# Mutating a minibinder against Allisonella flavodoxin

Target, flavodoxin from Allisonella: MEKMNMSKRVAYFSCSGTTRRKAEQLAERVGADLFEIRASEPYTSADVRWWNPWSRCVKEHKDETCRPEFEALPNLSGVDEIWIGYPIWWYTHPRIIDTFFEQADLEGKTVHLFATSGGSGIEDSESQRREAFPDIHIVDGKRL

Starting minibinder: QSEEEEMLDTYKFFLELIIRHPKKEGKKEEAREAYEALKSGDPKVTASVVDGKLVVNGVTFPLDFDQ

Modelled complex:
Amino acid sequence: MEKMNMSKRVAYFSCSGTTRRKAEQLAERVGADLFEIRASEPYTSADVRWWNPWSRCVKEHKDETCRPEFEALPNLSGVDEIWIGYPIWWYTHPRIIDTFFEQADLEGKTVHLFATSGGSGIEDSESQRREAFPDIHIVDGKRL
Amino acid sequence: QSEEEEMLDTYKFFLELIIRHPKKEGKKEEAREAYEALKSGDPKVTASVVDGKLVVNGVTFPLDFDQ
């Protein structure tokens, strides 16, 4: 008898807690363990003042090469399926998600994307992720 | 670079986000016009952020950002 060892993970980045709440609900529905992508320098309320040209979020978004660091990589050994979630920042993902995709061991896994937003979809972020990482098996993206 | 120049550069950057994204169909021409107005350096051009929207010469542009 062949023993199947399937493991599911929900990884997410959140500032205000909206994405965290959606990630928790998703993890419960699919039977996955949670992992928070915690920025090494936590985002303060001033850092997410999107209307302020000197705020961290604006500076990071303007610099497409910006790679904000996060505290720890998840151990994805034995993980077959991962959902990666984030808030939408100006029609796409925050730069810390670029860092996560560059560093996490995602090849060979089924990858789902999800996002929270006031109205924008995940399509631009999903397209950018597929283009940048053609060897990662991204199967869908959903706005939750 | 002065604070005014940084602010104008950032407003132009926000307009570029709208111009480049196809799903902002109803605002692309207005965003391009606002961008060129800011680029011109004309002191009569007005720009500010009010209630989560960029306003250039009275025309509003929503900025999508989820915290």

All structures and outcomes here were predicted by a model, and none was measured in an experiment.

## F14→L + D64→W + F65→R

With F14→L + D64→W + F65→R, predicted affinity fell sharply from that of the starting design. The binder's F14 had rested on target V58 and W90, its D64 had hydrogen-bonded to target W90 and S120, and its F65 had sat among target V48, W50, C57, W89 and W90. The variant could not be placed reliably on the target. A charged arginine seemed ill suited to such nonpolar surroundings, but no single mutation could be blamed.

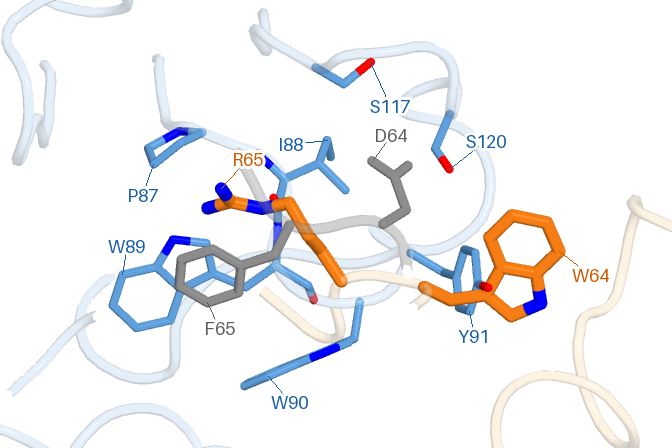
F65→R and D64→W, laid onto the earlier pose near target W89, W90, Y91 and S120, with old side chains gray, new ones orange and target residues blue. Each close-up shows one of several predicted models, with close polar atoms joined by dashes; the text goes by what most predictions agree on, which may be fewer bonds.

## D66→E

D66→E left predicted affinity essentially unchanged. In the binder's C-terminal loop, the longer glutamate lost the hydrogen bond to target T116, but still touched P87, T116 and S117 and kept the backbone hydrogen bonds to I88 and W89. The bond to T116 was apparently dispensable, and the starting design remained the current lead.

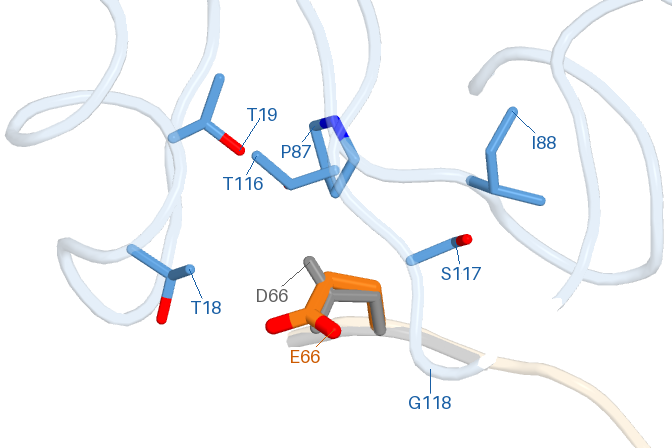
D66→E beside target P87, I88, T116 and S117.

## F65→L

The F65→L variant was a poorer predicted binder and was dropped. Phenylalanine had lain against the target's cluster of V48, W50, C57, W89 and W90, whereas leucine yielded no dependable model of the complex. Both are hydrophobic, so nonpolar character alone seemed insufficient here. Shape may have mattered too.

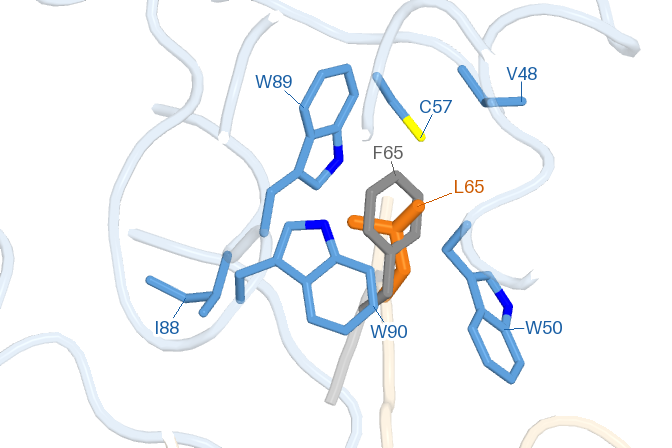
F65→L among target V48, W50, C57, W89 and W90.

## P22→D

P22→D increased predicted affinity, and this variant became the current lead. The proline, just past the binder's first helix, had made no consistent contact with the target. Aspartate lay against target Y91 and hydrogen-bonded to it, while binder K24 lost its contact with that tyrosine. A carboxylate is a good acceptor for a tyrosine hydroxyl, which probably explained the gain.

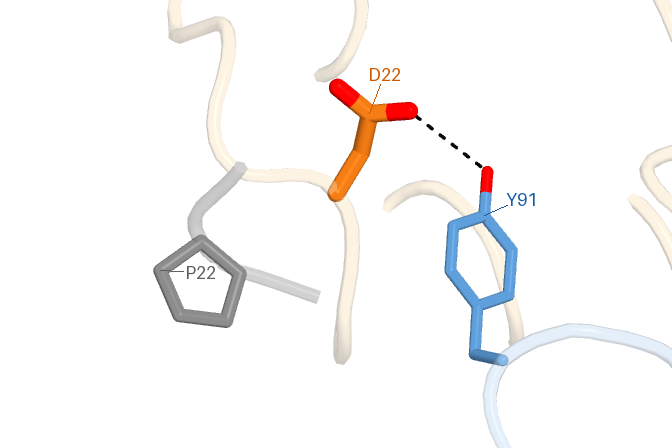
P22→D beside target Y91, with the old binder laid onto the new pose.

## I18→V

After I18→V, predicted affinity was about level with the current lead, which was kept. Isoleucine in the binder's first helix had leaned on target Y91, and the shorter valine only grazed it. Elsewhere, binder R20 gained a salt bridge with target E64, and binder D64 gained contacts with target G118 and G119. These may have offset the looser packing.

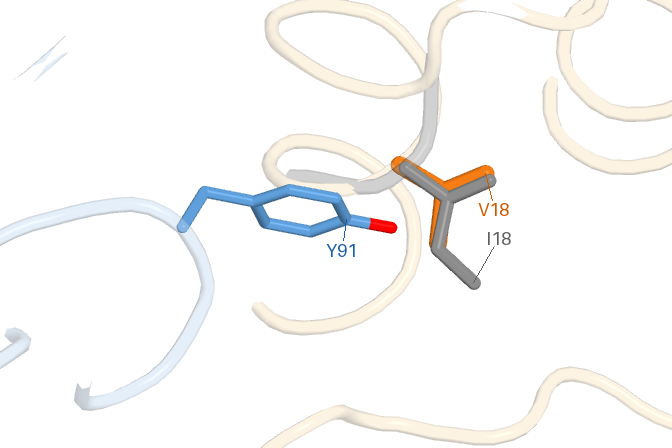
I18→V next to target Y91.

## E6→L

E6→L produced neither a stronger nor a weaker predicted binder, so it was not adopted. Glutamate, early in the first helix, had touched target W54 and hydrogen-bonded to it. Leucine could not make that bond but lay against both P53 and W54, apparently an even trade of polar for nonpolar contact.

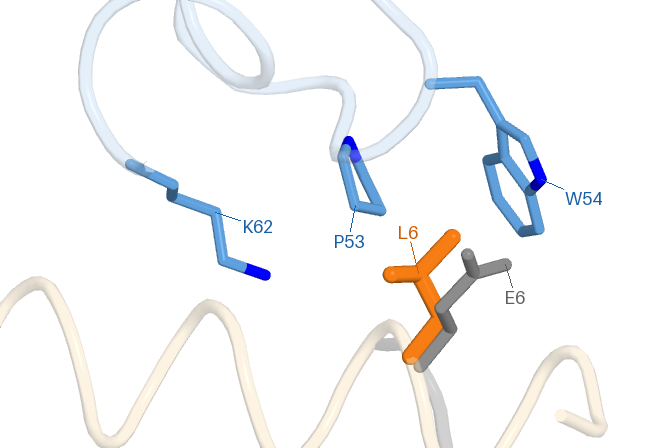
E6→L near target P53, W54 and K62.

## D9→L

The D9→L variant was expected to be a weaker binder and was discarded. Neither side chain at this helical position touched the target consistently. Although binder V49 gained contact with target W50, the helix lost hydrogen bonds from T10 to target K62 and from H21 to target D124, along with F14's contact with target V58. The effect seemed indirect, perhaps a shift in how the helix sat.

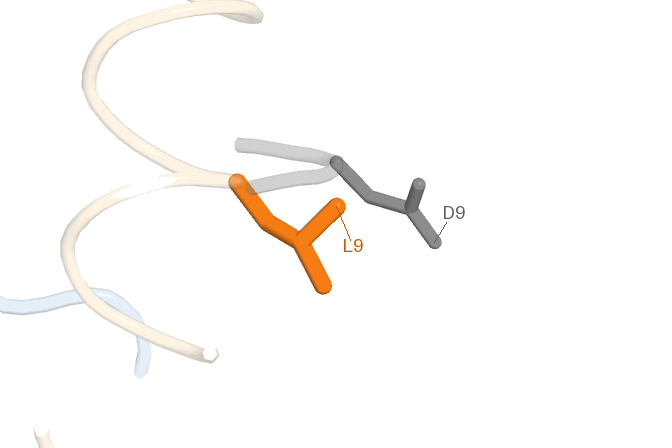
D9→L, with no target residue near enough to be drawn.

## L17→Y

Predicted affinity decreased steeply with L17→Y, and the current lead stayed. Leucine had projected from the first helix onto target W90 and Y91. With tyrosine, the binder had no trustworthy placement. A larger, rigid ring with a polar tip may not have fitted against these aromatic side chains.

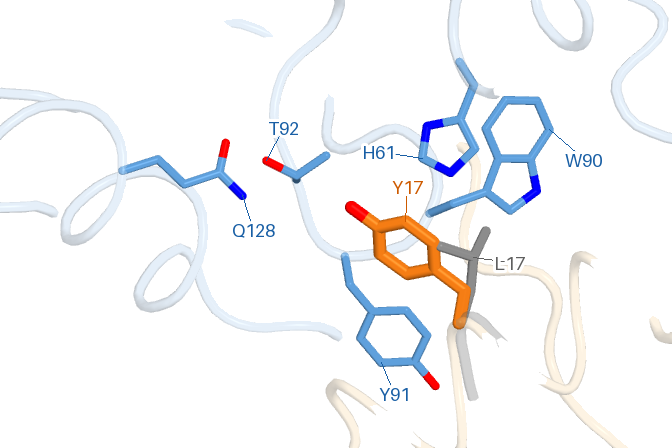
L17→Y near target H61, W90 and Y91.

## D64→P

D64→P gave a better predicted binder and was carried forward alongside P22→D. Proline gave up aspartate's hydrogen bonds to target S120, kept the backbone hydrogen bond with W90, and added packing against W90 and Y91. Binder D66 traded its contacts with target P87 and its hydrogen bond to T116 for hydrogen bonds to S117 and G118, and binder G52 gained a backbone hydrogen bond to target W50.

Proline's nonpolar ring probably suited the aromatic surface, and its restricted backbone may have helped hold the loop in shape.

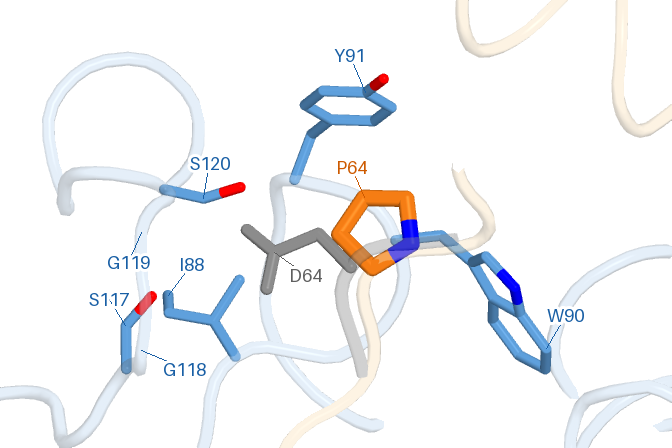
D64→P beside target W90, Y91 and S120.

## E6→A

E6→A lowered predicted affinity and was not kept. Alanine touched target W54 but could not hydrogen-bond to it as glutamate had, and the bond between binder G52 and target W50 also disappeared. Leucine had been tolerated here, so a methyl group may have offered too little packing in exchange, at least in this design.

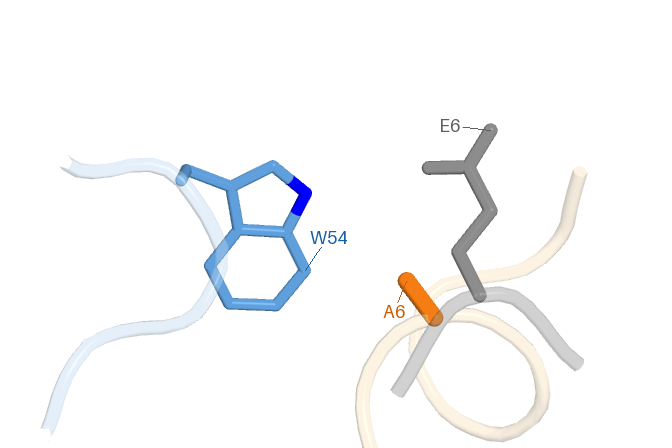
E6→A next to target W54.

## E3→Q + D22→E + F65→S

The combination E3→Q + D22→E + F65→S was a far poorer predicted binder and was set aside. Binder Q3 still touched target W54, but E22 no longer engaged target Y91, and the small, polar S65 reached only W50 of the target's hydrophobic cluster. Binder P64 also lost its backbone hydrogen bond with target W90. The changes at 22 and 65 were both plausible causes, and their effects could not be separated.

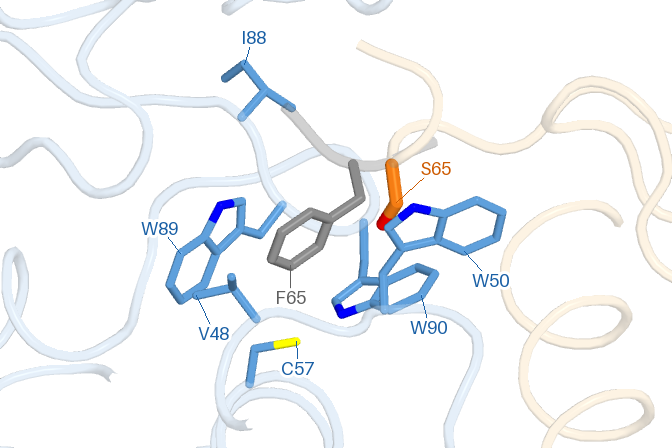
F65→S, one of this variant's mutations, among target V48, W50, C57, W89 and W90.

## H21→K

H21→K caused a large decrease in predicted affinity, leaving the current lead in place. Histidine, at the end of the first helix, had touched target Y91 and D124 and hydrogen-bonded to D124. Lysine kept the Y91 contact and formed a salt bridge with D124, which looked chemically reasonable. Binder I18 lost contact with target Y91 and binder D66 with target T116, but these changes did not clearly account for so large a drop.

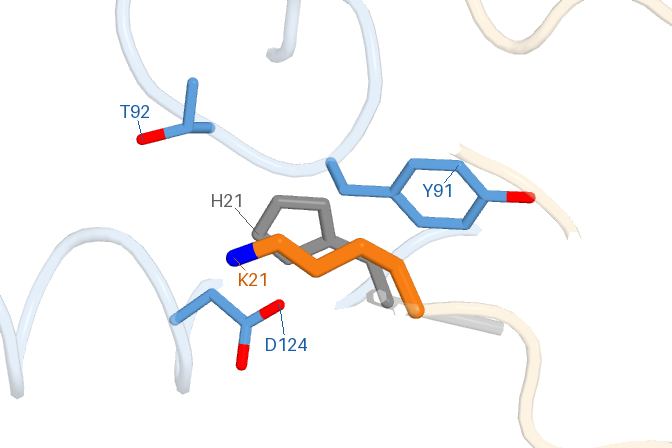
H21→K near target Y91, T92 and D124.

## Y11→F

With Y11→F, the design was expected to be a much weaker binder, and tyrosine was retained. Both rings only brushed target P53, so direct contacts did not explain the result. Farther away, binder H21 lost its packing against target D124, and binder D66 its hydrogen bond to target S117. The hydroxyl may have helped organize the binder itself.

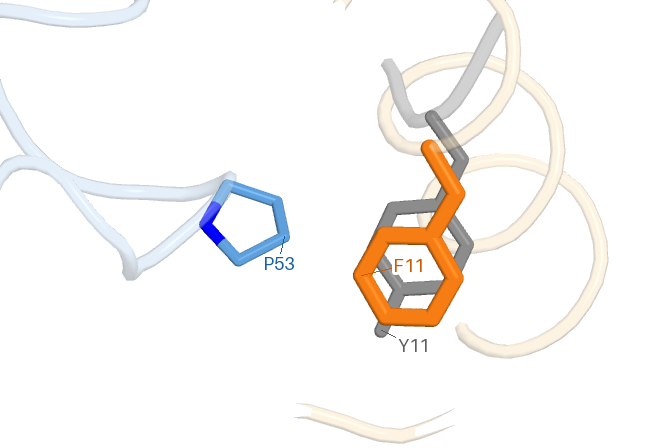
Y11→F near target P53.

## E6→A + L63→R + F65→V

Predicted affinity increased with E6→A + L63→R + F65→V, making this variant the current lead. Binder A6 touched target P53, replacing glutamate's hydrogen bond to W54. Binder R63 gave up leucine's contacts with target W50 and W51, while V65 reached the same target residues that phenylalanine had.

The first helix also made different contacts. Binder T10 and Y11 now lay against target W50 and binder F13 against W90, while T10 left target P53 and K62 and F14 left target V58. Smaller side chains may have let the helix settle onto the tryptophans. Still, no mutation could be credited individually, and E6→A alone had been unfavorable.

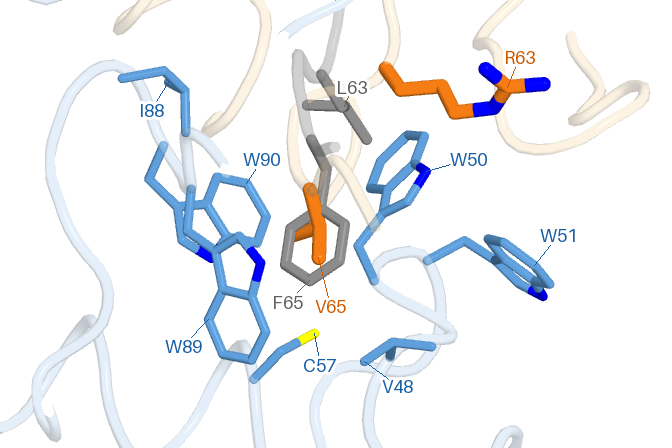
F65→V and L63→R near target V48, W50, W51, C57, W89 and W90.

## H21→K

Made on the updated lead, H21→K had no appreciable effect on predicted affinity and was not adopted. Lysine again kept contact with target Y91 and replaced the hydrogen bond to D124 with a salt bridge. This time the other contacts held, suggesting that the earlier penalty had depended on the rest of the binder. In neither setting did the charge pair bring a predicted gain.

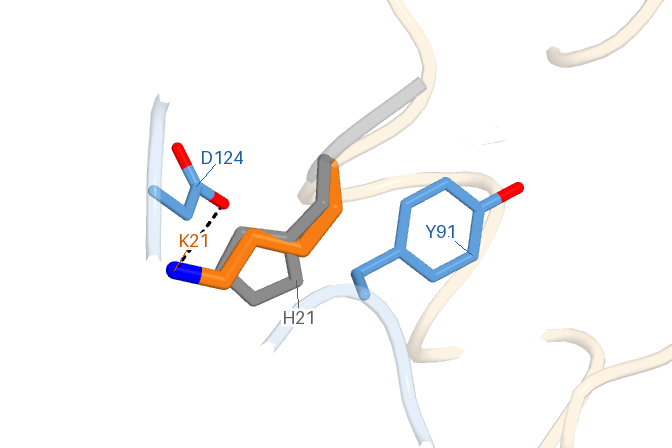
H21→K beside target Y91 and D124.

## F13→W

F13→W was about as good a predicted binder as the current lead, which stood. Tryptophan kept phenylalanine's contacts with target H61, K62 and W90 and also reached V58. However, binder A6 lost contact with target P53, L17 with target Y91, and H21 its hydrogen bond to target D124. The larger ring seemed to fit at the expense of contacts elsewhere along the helix.

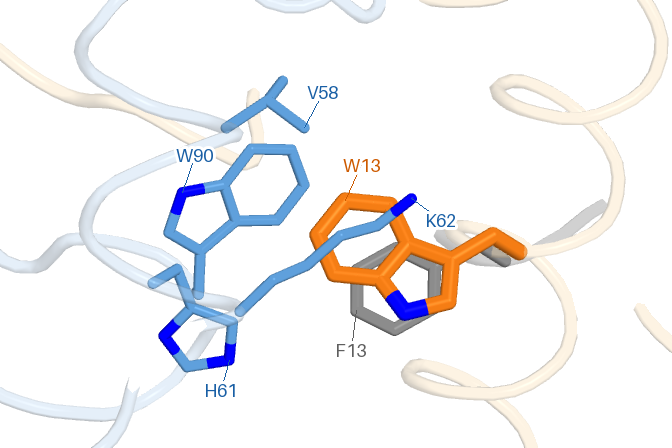
F13→W among target V58, H61, K62 and W90.

## V65→M

Predicted affinity held steady with V65→M, and valine was kept. Flexible, nonpolar methionine touched the same target cluster. Binder Q67 exchanged its backbone hydrogen bonds with target S16 for one with T116, binder D66 gained packing on target I88, and binder L17 lost target Y91. The site apparently accepted more than one hydrophobic shape, with some adjustment of the tail.

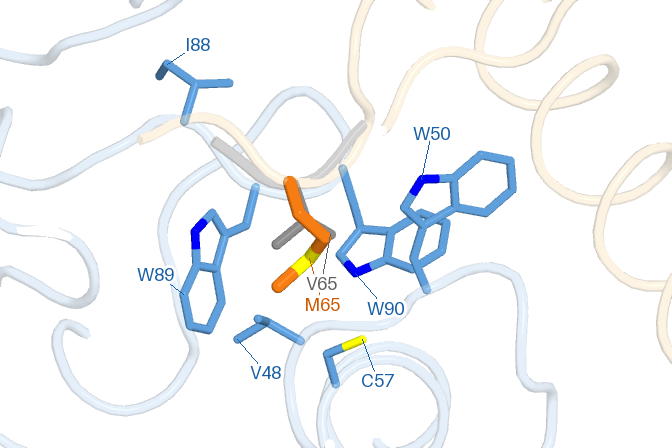
V65→M among target V48, W50, C57, W89 and W90.

## A6→T + P64→Y + D66→V

A6→T + P64→Y + D66→V decreased predicted affinity greatly and was rejected. Binder T6 touched target P53 and W54. Binder Y64 lay against target Y91 but lost proline's packing on W50 and W90 and its backbone bond with W90. Binder V66 touched only target V48, giving up the hydrogen bonds to I88, W89 and G118. The helix contacts from T10 and Y11 to target W50 and from F13 to target W90 also vanished. Dislodging the tail was a likely cause, though no single mutation was isolated.

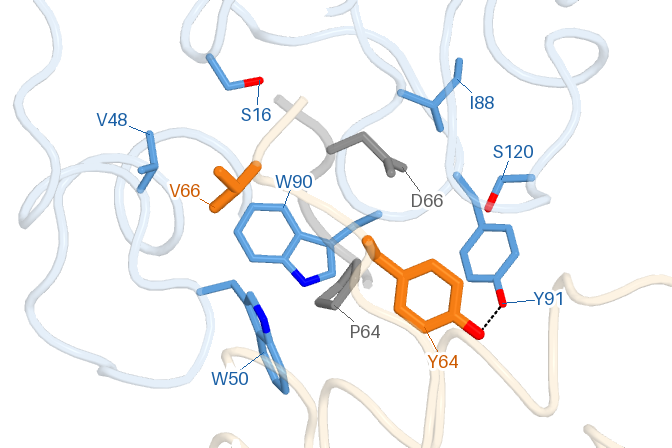
D66→V and P64→Y near target V48, W50, I88, W90 and Y91.

## The final design and what the target favors

The best design carried E6→A + P22→D + L63→R + D64→P + F65→V. It was expected to be a much stronger binder than the starting design, and its interface was modelled with confidence.

Final minibinder: QSEEEAMLDTYKFFLELIIRHDKKEGKKEEAREAYEALKSGDPKVTASVVDGKLVVNGVTFPRPVDQ

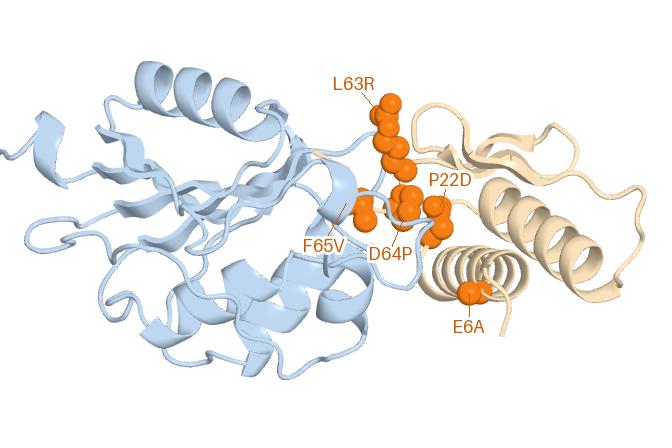
The whole final complex, with the target pale blue, the binder pale orange and side chains that differ from the start shown as orange spheres.

The predictions favored a binder that covered the target's aromatic residues W50, W90 and Y91. Binder T10, Y11, F13, F14, L17 and I18 did this from the first helix. Position 13 accepted either phenylalanine or tryptophan and position 18 tolerated valine, whereas leucine was strongly preferred to tyrosine at 17 and tyrosine to phenylalanine at 11. Near the helix's end, they favored aspartate at 22 to hydrogen-bond with target Y91, and histidine at 21 was a safer partner than lysine for target D124.

In the binder's tail, the predictions favored proline at 64 against target W90 and a hydrophobic residue at 65. Phenylalanine, valine and methionine each fitted there in the designs tested, but leucine did not. Aspartate or glutamate at 66 preserved the backbone hydrogen bonds to target I88 and W89, while Q67 held target S16 in the final design.

Polar or charged residues at 65, large aromatics at 64 and valine at 66 appeared only in much poorer predicted binders, although always with other mutations. The predictions also argued against leucine at 9, despite its lack of direct contact, and against alanine at 6 without the accompanying tail mutations.